Designing a nanobody against a DUF5689 domain-containing protein

The surface this nanobody covers is made mostly of loops, with a few strand residues and a little helix. It belongs to a DUF5689 domain-containing protein from Cesiribacter andamanensis, and it mixes methionine, leucine and aromatic side chains with small polar and acidic ones.

Target sequence: MRLLYILLLFVGLACEENAMELPPLQATGQLQPLEASYFMYGTHVLNGENGELLYALQSTSLNLDTYIGKSVRISGTRISGYPVEGGPVYLEVTQVEMLNR

Starting nanobody: EVQLVESGGGLVRAGGSLRLSCAASLRTPGFIIKFMGWFRQDPGKEREFVAAISLSSSSTSYPDSVKGRFTISKDNARNAVYLQMNNLKPEDTAVYYCAVNIRPRGAGKTYPYWGQGTQVTVSS

Predicted complex (target, then binder):
């Protein structure tokens, strides 16, 4: 966490555009691996209670494989430039909280 | 992190066939390709999904518009996929783009893992 924060501060302050930064988002669902599909972004997905696709996910700070099959609340930021091709909103996940549901 | 090279496009008469190829080269050690696919686009329109295949499980996905006419296949040794397009119609005319999903991904990078495209023109 601190190493990523330090990296983001130095790199972000030099080149990142504040207008491109999107607000943080929290969401609840079941975390699953991404299968071959019509969208080409993400490593995992968050599905709702009925299996509906909610978000495409990635994380540079967490190993999302450890949460496969779990009900979770995630926190992350929207990755700009998405959705494309009718795909879902794409999130950079920074926190995951397991739920007993 | 990846380079894509498409080939096999061209001009064909309606009812004909073409086979597209796409080879992927990973520039970064430790990355793997999860699945590859094909999209197509007419100028001024949104890209349309055509086909995808998982390199690990071999599962495939197609929209109804090409199902039964188009077949995606893979060659894992070359990180390559192929799109066999049969019974081509004038409405299949488009630029066809190869796409990949790789793992792991770079921090904050949003894309694109797309090729430059290859033109397919189907004349009546």
């Amino acid at each position: 966490m601190r190493l990523l924060y330090i990296l983001l501060l130095f790199v972000g302050l030099a080149c990142e555009e504040n207008a491109m930064e999107l607000p943080p988002l929290q969401a609840t669902g079941q975390l699953q691996p991404l299968e071959a599909s019509y969208f080409m972004y993400g490593t995992h997905v968050l599905n709702g209670e009925n299996g509906e696709l909610l978000y495409a996910l990635q994380s540079t700070s967490l190993n999302l494989d450890t949460y496969i099959g779990k009900s979770v609340r995630i926190s992350g930021t929207r990755i700009s430039g998405y959705p494309v091709e009718g795909g879902p909103v794409y999130l950079e996940v920074t926190q995951v909280e397991m739920l007993n549901r | 992190e990846v380079q894509l090279v498409e080939s096999g496009g061209g001009l064909v008469r309606a009812g004909g066939s073409l086979r597209l190829s796409c080879a992927a080269s990973l520039r970064t050690p430790g990355f793997i390709i999860k699945f590859m696919g094909w999209f197509r686009q007419d100028p001024g329109k949104e890209r349309e999904f055509v086909a995808a295949i998982s390199l690990s499980s071999s599962s495939t996905s197609y929209p109804d518009s090409v199902k039964g006419r188009f077949t995606i296949s893979k060659d894992n040794a070359r990180n390559a996929v192929y799109l066999q397009m049969n019974n081509l119609k004038p409405e299949d005319t488009a630029v066809y783009y190869c796409a990949v999903n790789i793992r792991p991904r770079g921090a904050g990078k949003t894309y694109p893992y797309w090729g430059q495209g290859t033109q397919v023109t189907v004349s009546s």

All structures and outcomes here are computed from models of the interface, not measured. Each variant is compared with the baseline, the best design so far. Numbering runs sequentially along each chain, with no antibody scheme. Mutations are always in the binder, whose three variable loops are CDR1, CDR2 and CDR3.

1. Problem: What does T110V do in CDR3? Solution: It ranks far better and becomes the baseline. Threonine rested against target Y82, whereas valine lies against target Y41 and G42. Binder S54 also gains a hydrogen bond to target E35, and binder A107 meets target S61 and L62. Valine keeps threonine's branched shape but trades its hydroxyl for a methyl, which probably suits a partly buried site and lets the loop settle differently.

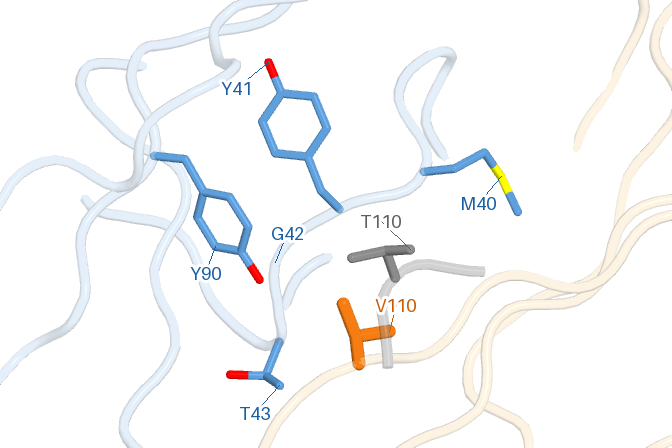
T110V near target Y41 and G42, with the old binder laid onto the new pose, the old side chain gray, the new one orange and target residues blue. The close-ups each come from a single predicted structure, whose polar contacts are dashed; the text follows the consensus of the predictions, so the two can differ.

2. Problem: How does N101Y fare in CDR3? Solution: It ranks far worse and is dropped. Asparagine lay against target M40 and hydrogen-bonded to its backbone. With tyrosine, the prediction finds no reliable placement for the binder, so there are no new contacts to interpret. The ring may be too large for a site so close to the target's main chain.

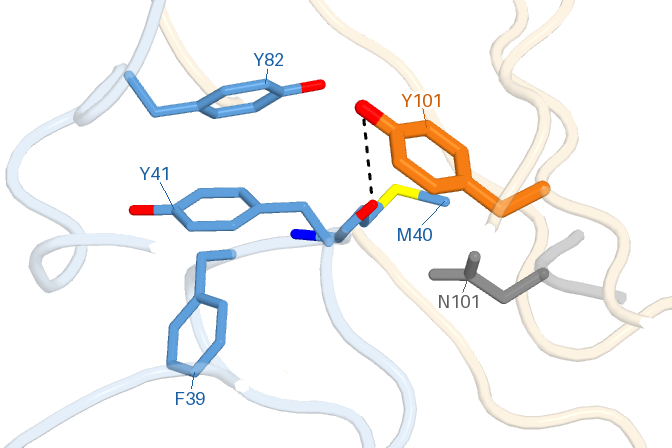
N101Y with target F39, M40, Y41 and Y82.

3. Problem: What follows from F35L/P112L, in CDR1 and CDR3? Solution: The pair is superior by the score, and both mutations are kept. Binder L35 retains phenylalanine's contacts with target L34 and M40 but gives up E35 and A36. Binder L112 touches target M40, as proline did. Binder S54 loses its hydrogen bond to target E35, while binder S59 gains bonds to E35 and the target A36 backbone, and binder K34 to the target L34 backbone. The leucines may fit around the methionine in a way that helps nearby polar groups engage, though neither can be credited alone.

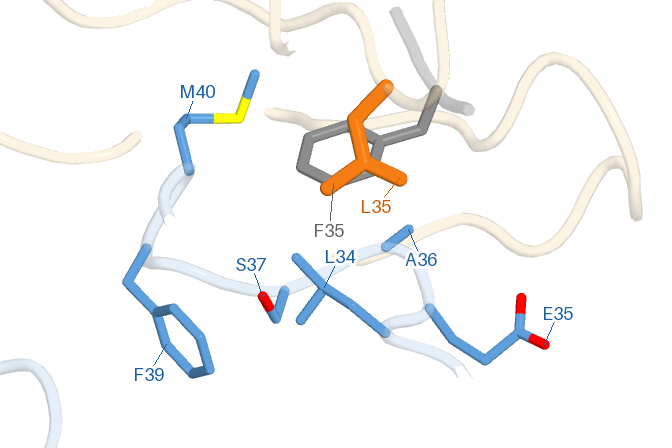
F35L with target L34, E35, A36 and M40.

4. Problem: How does I53L/S61Y in CDR2 compare? Solution: It ranks about level, and the baseline stays. Binder residue 53 only grazes target A36 in either form. Tyrosine at binder position 61 keeps serine's contacts with target A36 and S37 and adds Y38. Covering more surface does not necessarily improve a design.

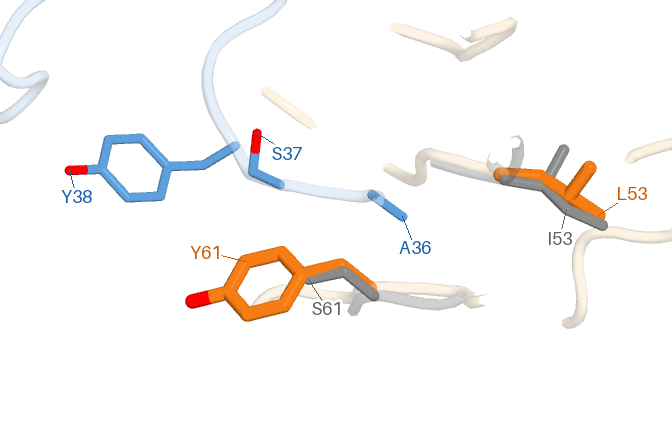
I53L and S61Y beside target A36, S37 and Y38.

5. Problem: What is the effect of N101S/A107F in CDR3? Solution: The variant comes out behind in the prediction and is set aside. Binder N101 hydrogen-bonded to the backbone of target M40 and G42, while the shorter serine scarcely reaches M40. Phenylalanine extends alanine's contact with target S61 and L62 to T60 and N63. The lost bonds are a plausible cost, but the mutations are not tested separately.

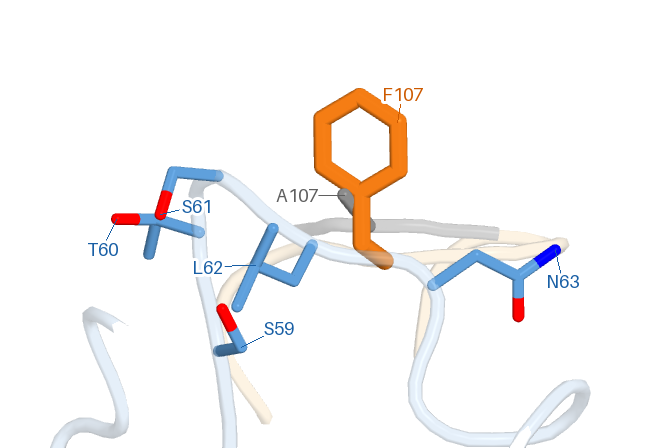
A107F along target residues S59 to N63.

6. Problem: Where does R103Y in CDR3 rank? Solution: It ranks worse and is not kept. Arginine touched target T43 and formed a salt bridge with target D65, and tyrosine retains only the T43 contact. Binder A52 also loses touch with target A36. The cost could come from the missing charge or from accommodating a rigid ring.

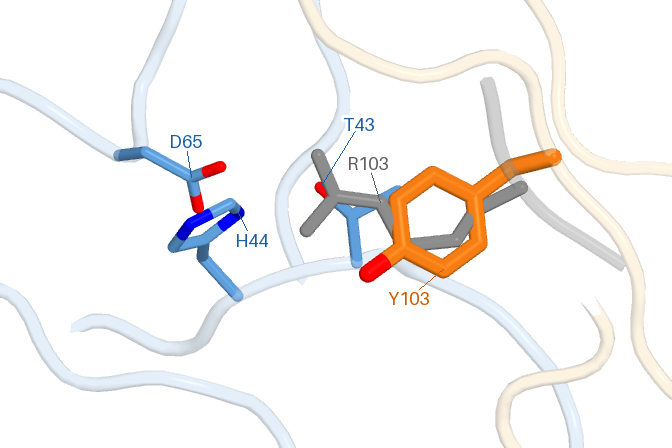
R103Y with target T43, H44 and D65.

7. Problem: What happens with K34R/T60I, in CDR1 and CDR2? Solution: The pair is computed to be unfavorable, so the baseline stands. Lysine's hydrogen bond to the target L34 backbone disappears, and arginine merely brushes target P33. Binder residue 60 has only marginal contact with target A36 before and after. Keeping a charge need not keep its geometry, although either mutation could be responsible.

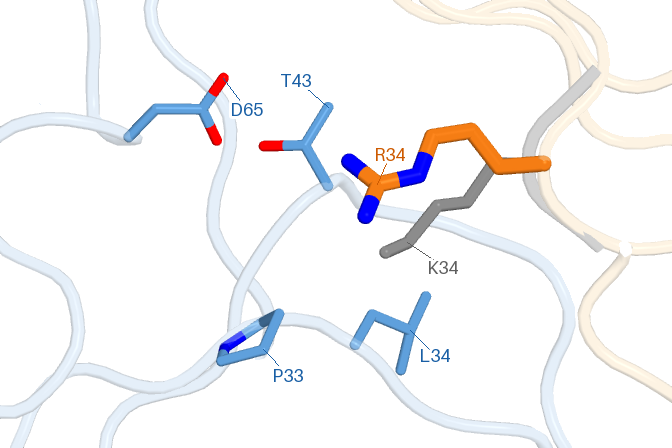
K34R with target P33, L34, T43 and D65.

8. Problem: How does S59M/V110L, in CDR2 and CDR3, perform? Solution: It is inferior by the score and is discarded. Methionine still touches target E35 but lacks the hydroxyl that bonded to E35 and the target A36 backbone. Leucine keeps valine's current contacts with target G42 and T43 but loses the bond from its own backbone to target Q58. Binder S54 picks up bonds to target E35 and the A36 backbone, and binder L35 meets E35, apparently without making up for the losses.

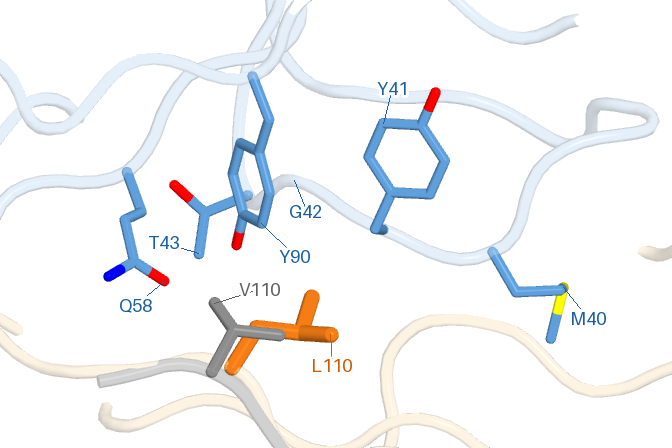
V110L among target G42, T43, Q58 and Y90.

9. Problem: What comes of G108Y in CDR3? Solution: It comes out far behind in the prediction and is dropped. Glycine made a backbone-to-backbone hydrogen bond with target S59, whereas tyrosine leans on target T60. Binder A107 leaves target S61 and L62, and binder K34 loses its bond to the target L34 backbone. A bulky side chain probably prevents the loop's close approach.

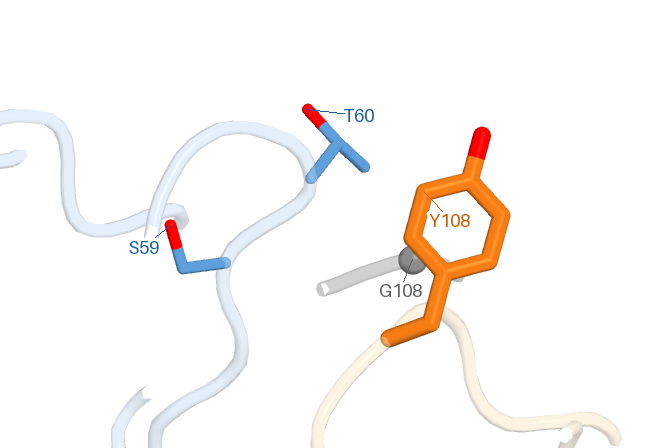
G108Y beside target S59 and T60.

10. Problem: What does A99E do at the base of CDR3? Solution: It is computed to be favorable and joins the baseline. Alanine hardly reached target M40, while the longer glutamate rests against it. A salt bridge also appears between binder framework residue R47 and target E85. Charged side chains have nonpolar stems, so the benefit may come from fuller packing, the new bridge, or both.

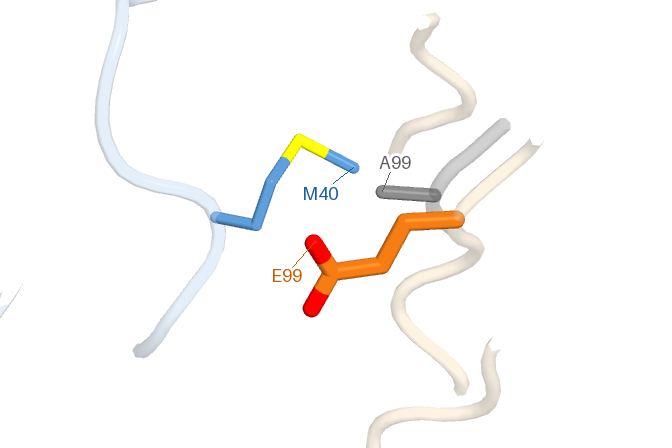
A99E beside target M40.

11. Problem: How does S54K in CDR2 fare? Solution: It ranks worse and is not adopted. Serine only skimmed target E35 and A36. Lysine lies against E35, forms a salt bridge with it and hydrogen-bonds to the target L34 backbone, but binder S57 loses its bond to E35. Displacing that partner and immobilizing a flexible lysine may cost more than the new contacts return.

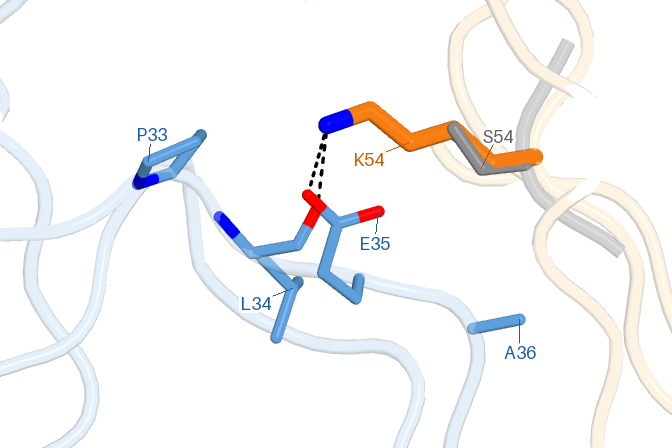
S54K with target P33, L34, E35 and A36.

12. Problem: What is the result of N101G in CDR3? Solution: It is far inferior by the score, and asparagine stays. Glycine has no side chain to bond to the backbone of target M40 and G42, and makes little contact with M40. Binder V110 also loses its backbone bond to target Q58, and binder L112 its contact with target Y41. Together with the tyrosine and serine variants, this suggests that asparagine's length and amide group anchor the loop.

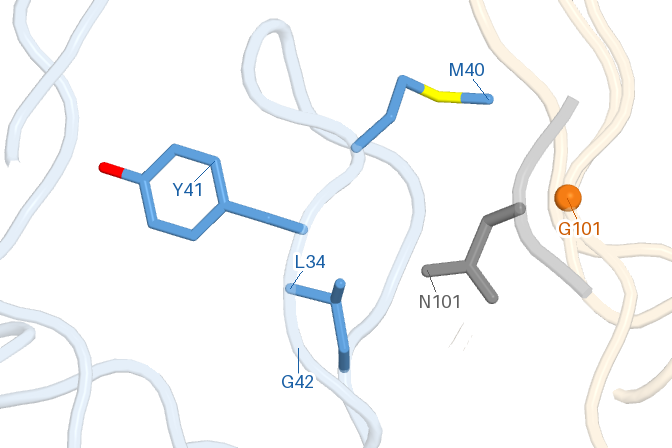
N101G with target L34, M40, Y41 and G42.

13. Problem: How does R103T in CDR3 compare? Solution: It comes out roughly even, leaving the baseline unchanged. The salt bridge with target D65 is gone, and contact with target T43 becomes faint. Binder K34 moves its hydrogen bond from the backbone of target L34 to that of T43. The bridge thus seems dispensable or replaceable, and charge loss alone probably does not explain R103Y.

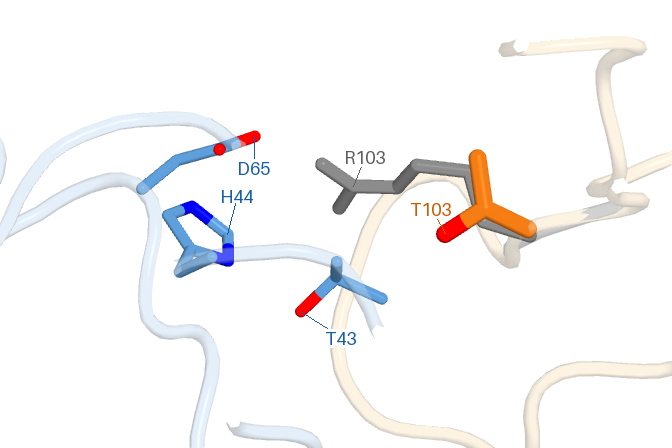
R103T with target T43, H44 and D65.

14. Problem: What does V110T do in the present baseline? Solution: The reversal ranks worse, so valine remains. Threonine keeps the backbone bond to target Q58, touches target T43 in place of G42, and adds hydrogen bonds to target Q58 and Y90. A hydroxyl must shed water to enter an interface, and these bonds may not repay that cost.

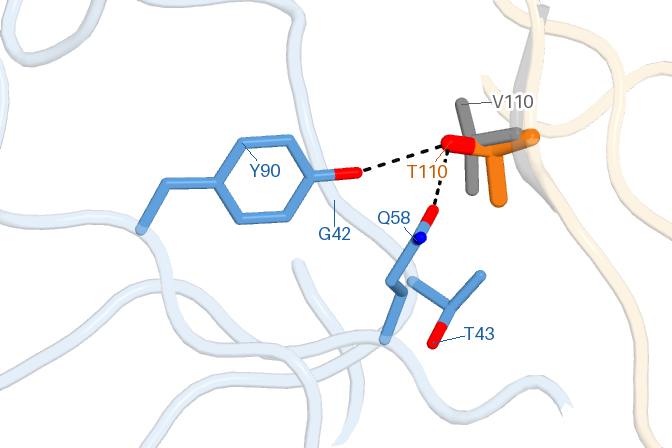
V110T among target G42, T43, Q58 and Y90.

15. Problem: What happens with G108T in CDR3? Solution: It is computed to be strongly unfavorable, and glycine stays. Threonine preserves the backbone bond with target S59, touches target T43, H44 and L64, and bonds to the backbone of target S59, L62 and L64. Binder K34 gains a bond to the target T43 backbone, and binder K109 meets target T60. Yet binder A107 leaves target S61 and L62, as it did with G108Y. Glycine may permit a loop shape that matters more than the added contacts.

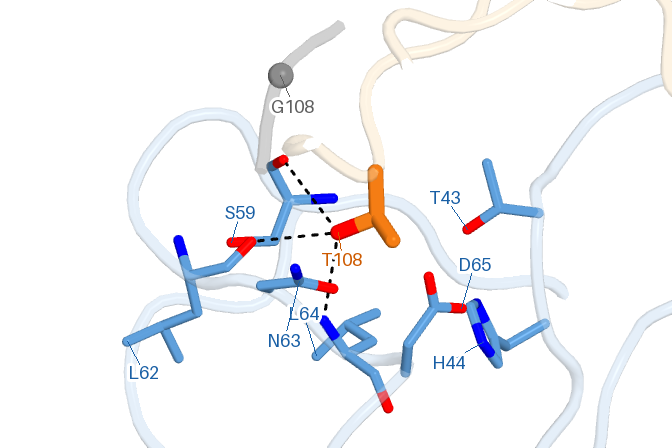
G108T near target T43, H44, S59, L62 and L64, with the old binder laid onto the new pose.

16. Problem: Where does K34R/S54D, in CDR1 and CDR2, rank? Solution: It ranks worse and is not kept. Arginine retains lysine's bond to the target L34 backbone but no longer packs against that residue. Aspartate, like serine, only skirts target E35 and A36, now brushing L34 too, and binder S59 loses its packing against E35. Repulsion between the acids is plausible, but the arginine may also contribute.

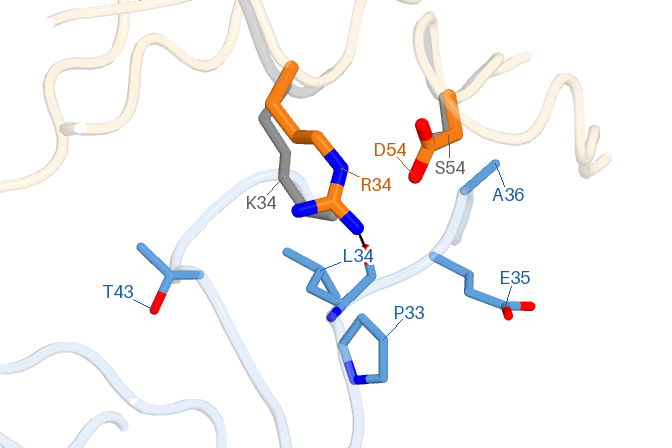
K34R and S54D with target P33, L34, E35 and A36.

The best design overall carries F35L/A99E/V110/L112, reached through T110V, F35L/P112L and A99E. It ranks far better than the start, and its interface is predicted with confidence.

Final sequence: EVQLVESGGGLVRAGGSLRLSCAASLRTPGFIIKLMGWFRQDPGKEREFVAAISLSSSSTSYPDSVKGRFTISKDNARNAVYLQMNNLKPEDTAVYYCEVNIRPRGAGKVYLYWGQGTQVTVSS

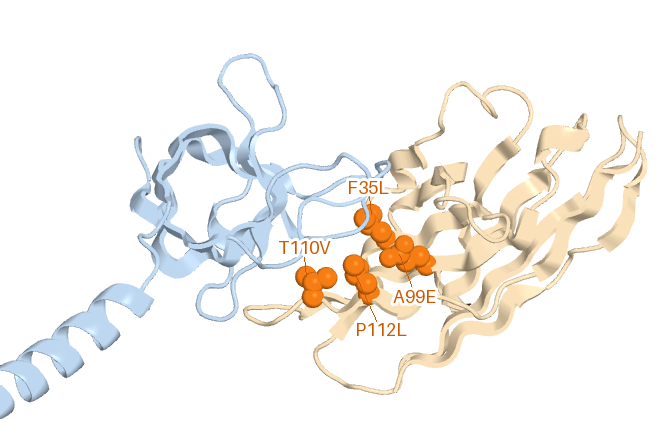
The whole final complex, with the target pale blue, the binder pale orange and the side chains that differ from the start as orange spheres.

The predictions favor a binder that surrounds target M40 with packing side chains, here L35, F39, E99 and L112. In CDR3 they favor asparagine at 101 to bond with the backbone of target M40 and G42, glycine at 108 beside target S59, and compact, nonpolar valine at 110. Binder A107 rests on target S61 and L62 in this arrangement.

Around that core, the favored design uses the small hydroxyls of binder S57 and S59 for target E35, and binder K34 for the target L34 backbone. From the framework, R47 pairs with target E85 and F49 covers target S37 and Y38. Binder position 103 accepts threonine as well as arginine.

The predictions argue against replacing binder N101 or G108, and against threonine at 110, tyrosine at 103 or lysine at 54. K34R, S54D, S59M and V110L are also suspect, though seen only in pairs. On this surface, preserving close backbone contacts appears to count for more than adding bulk or extra polar bonds.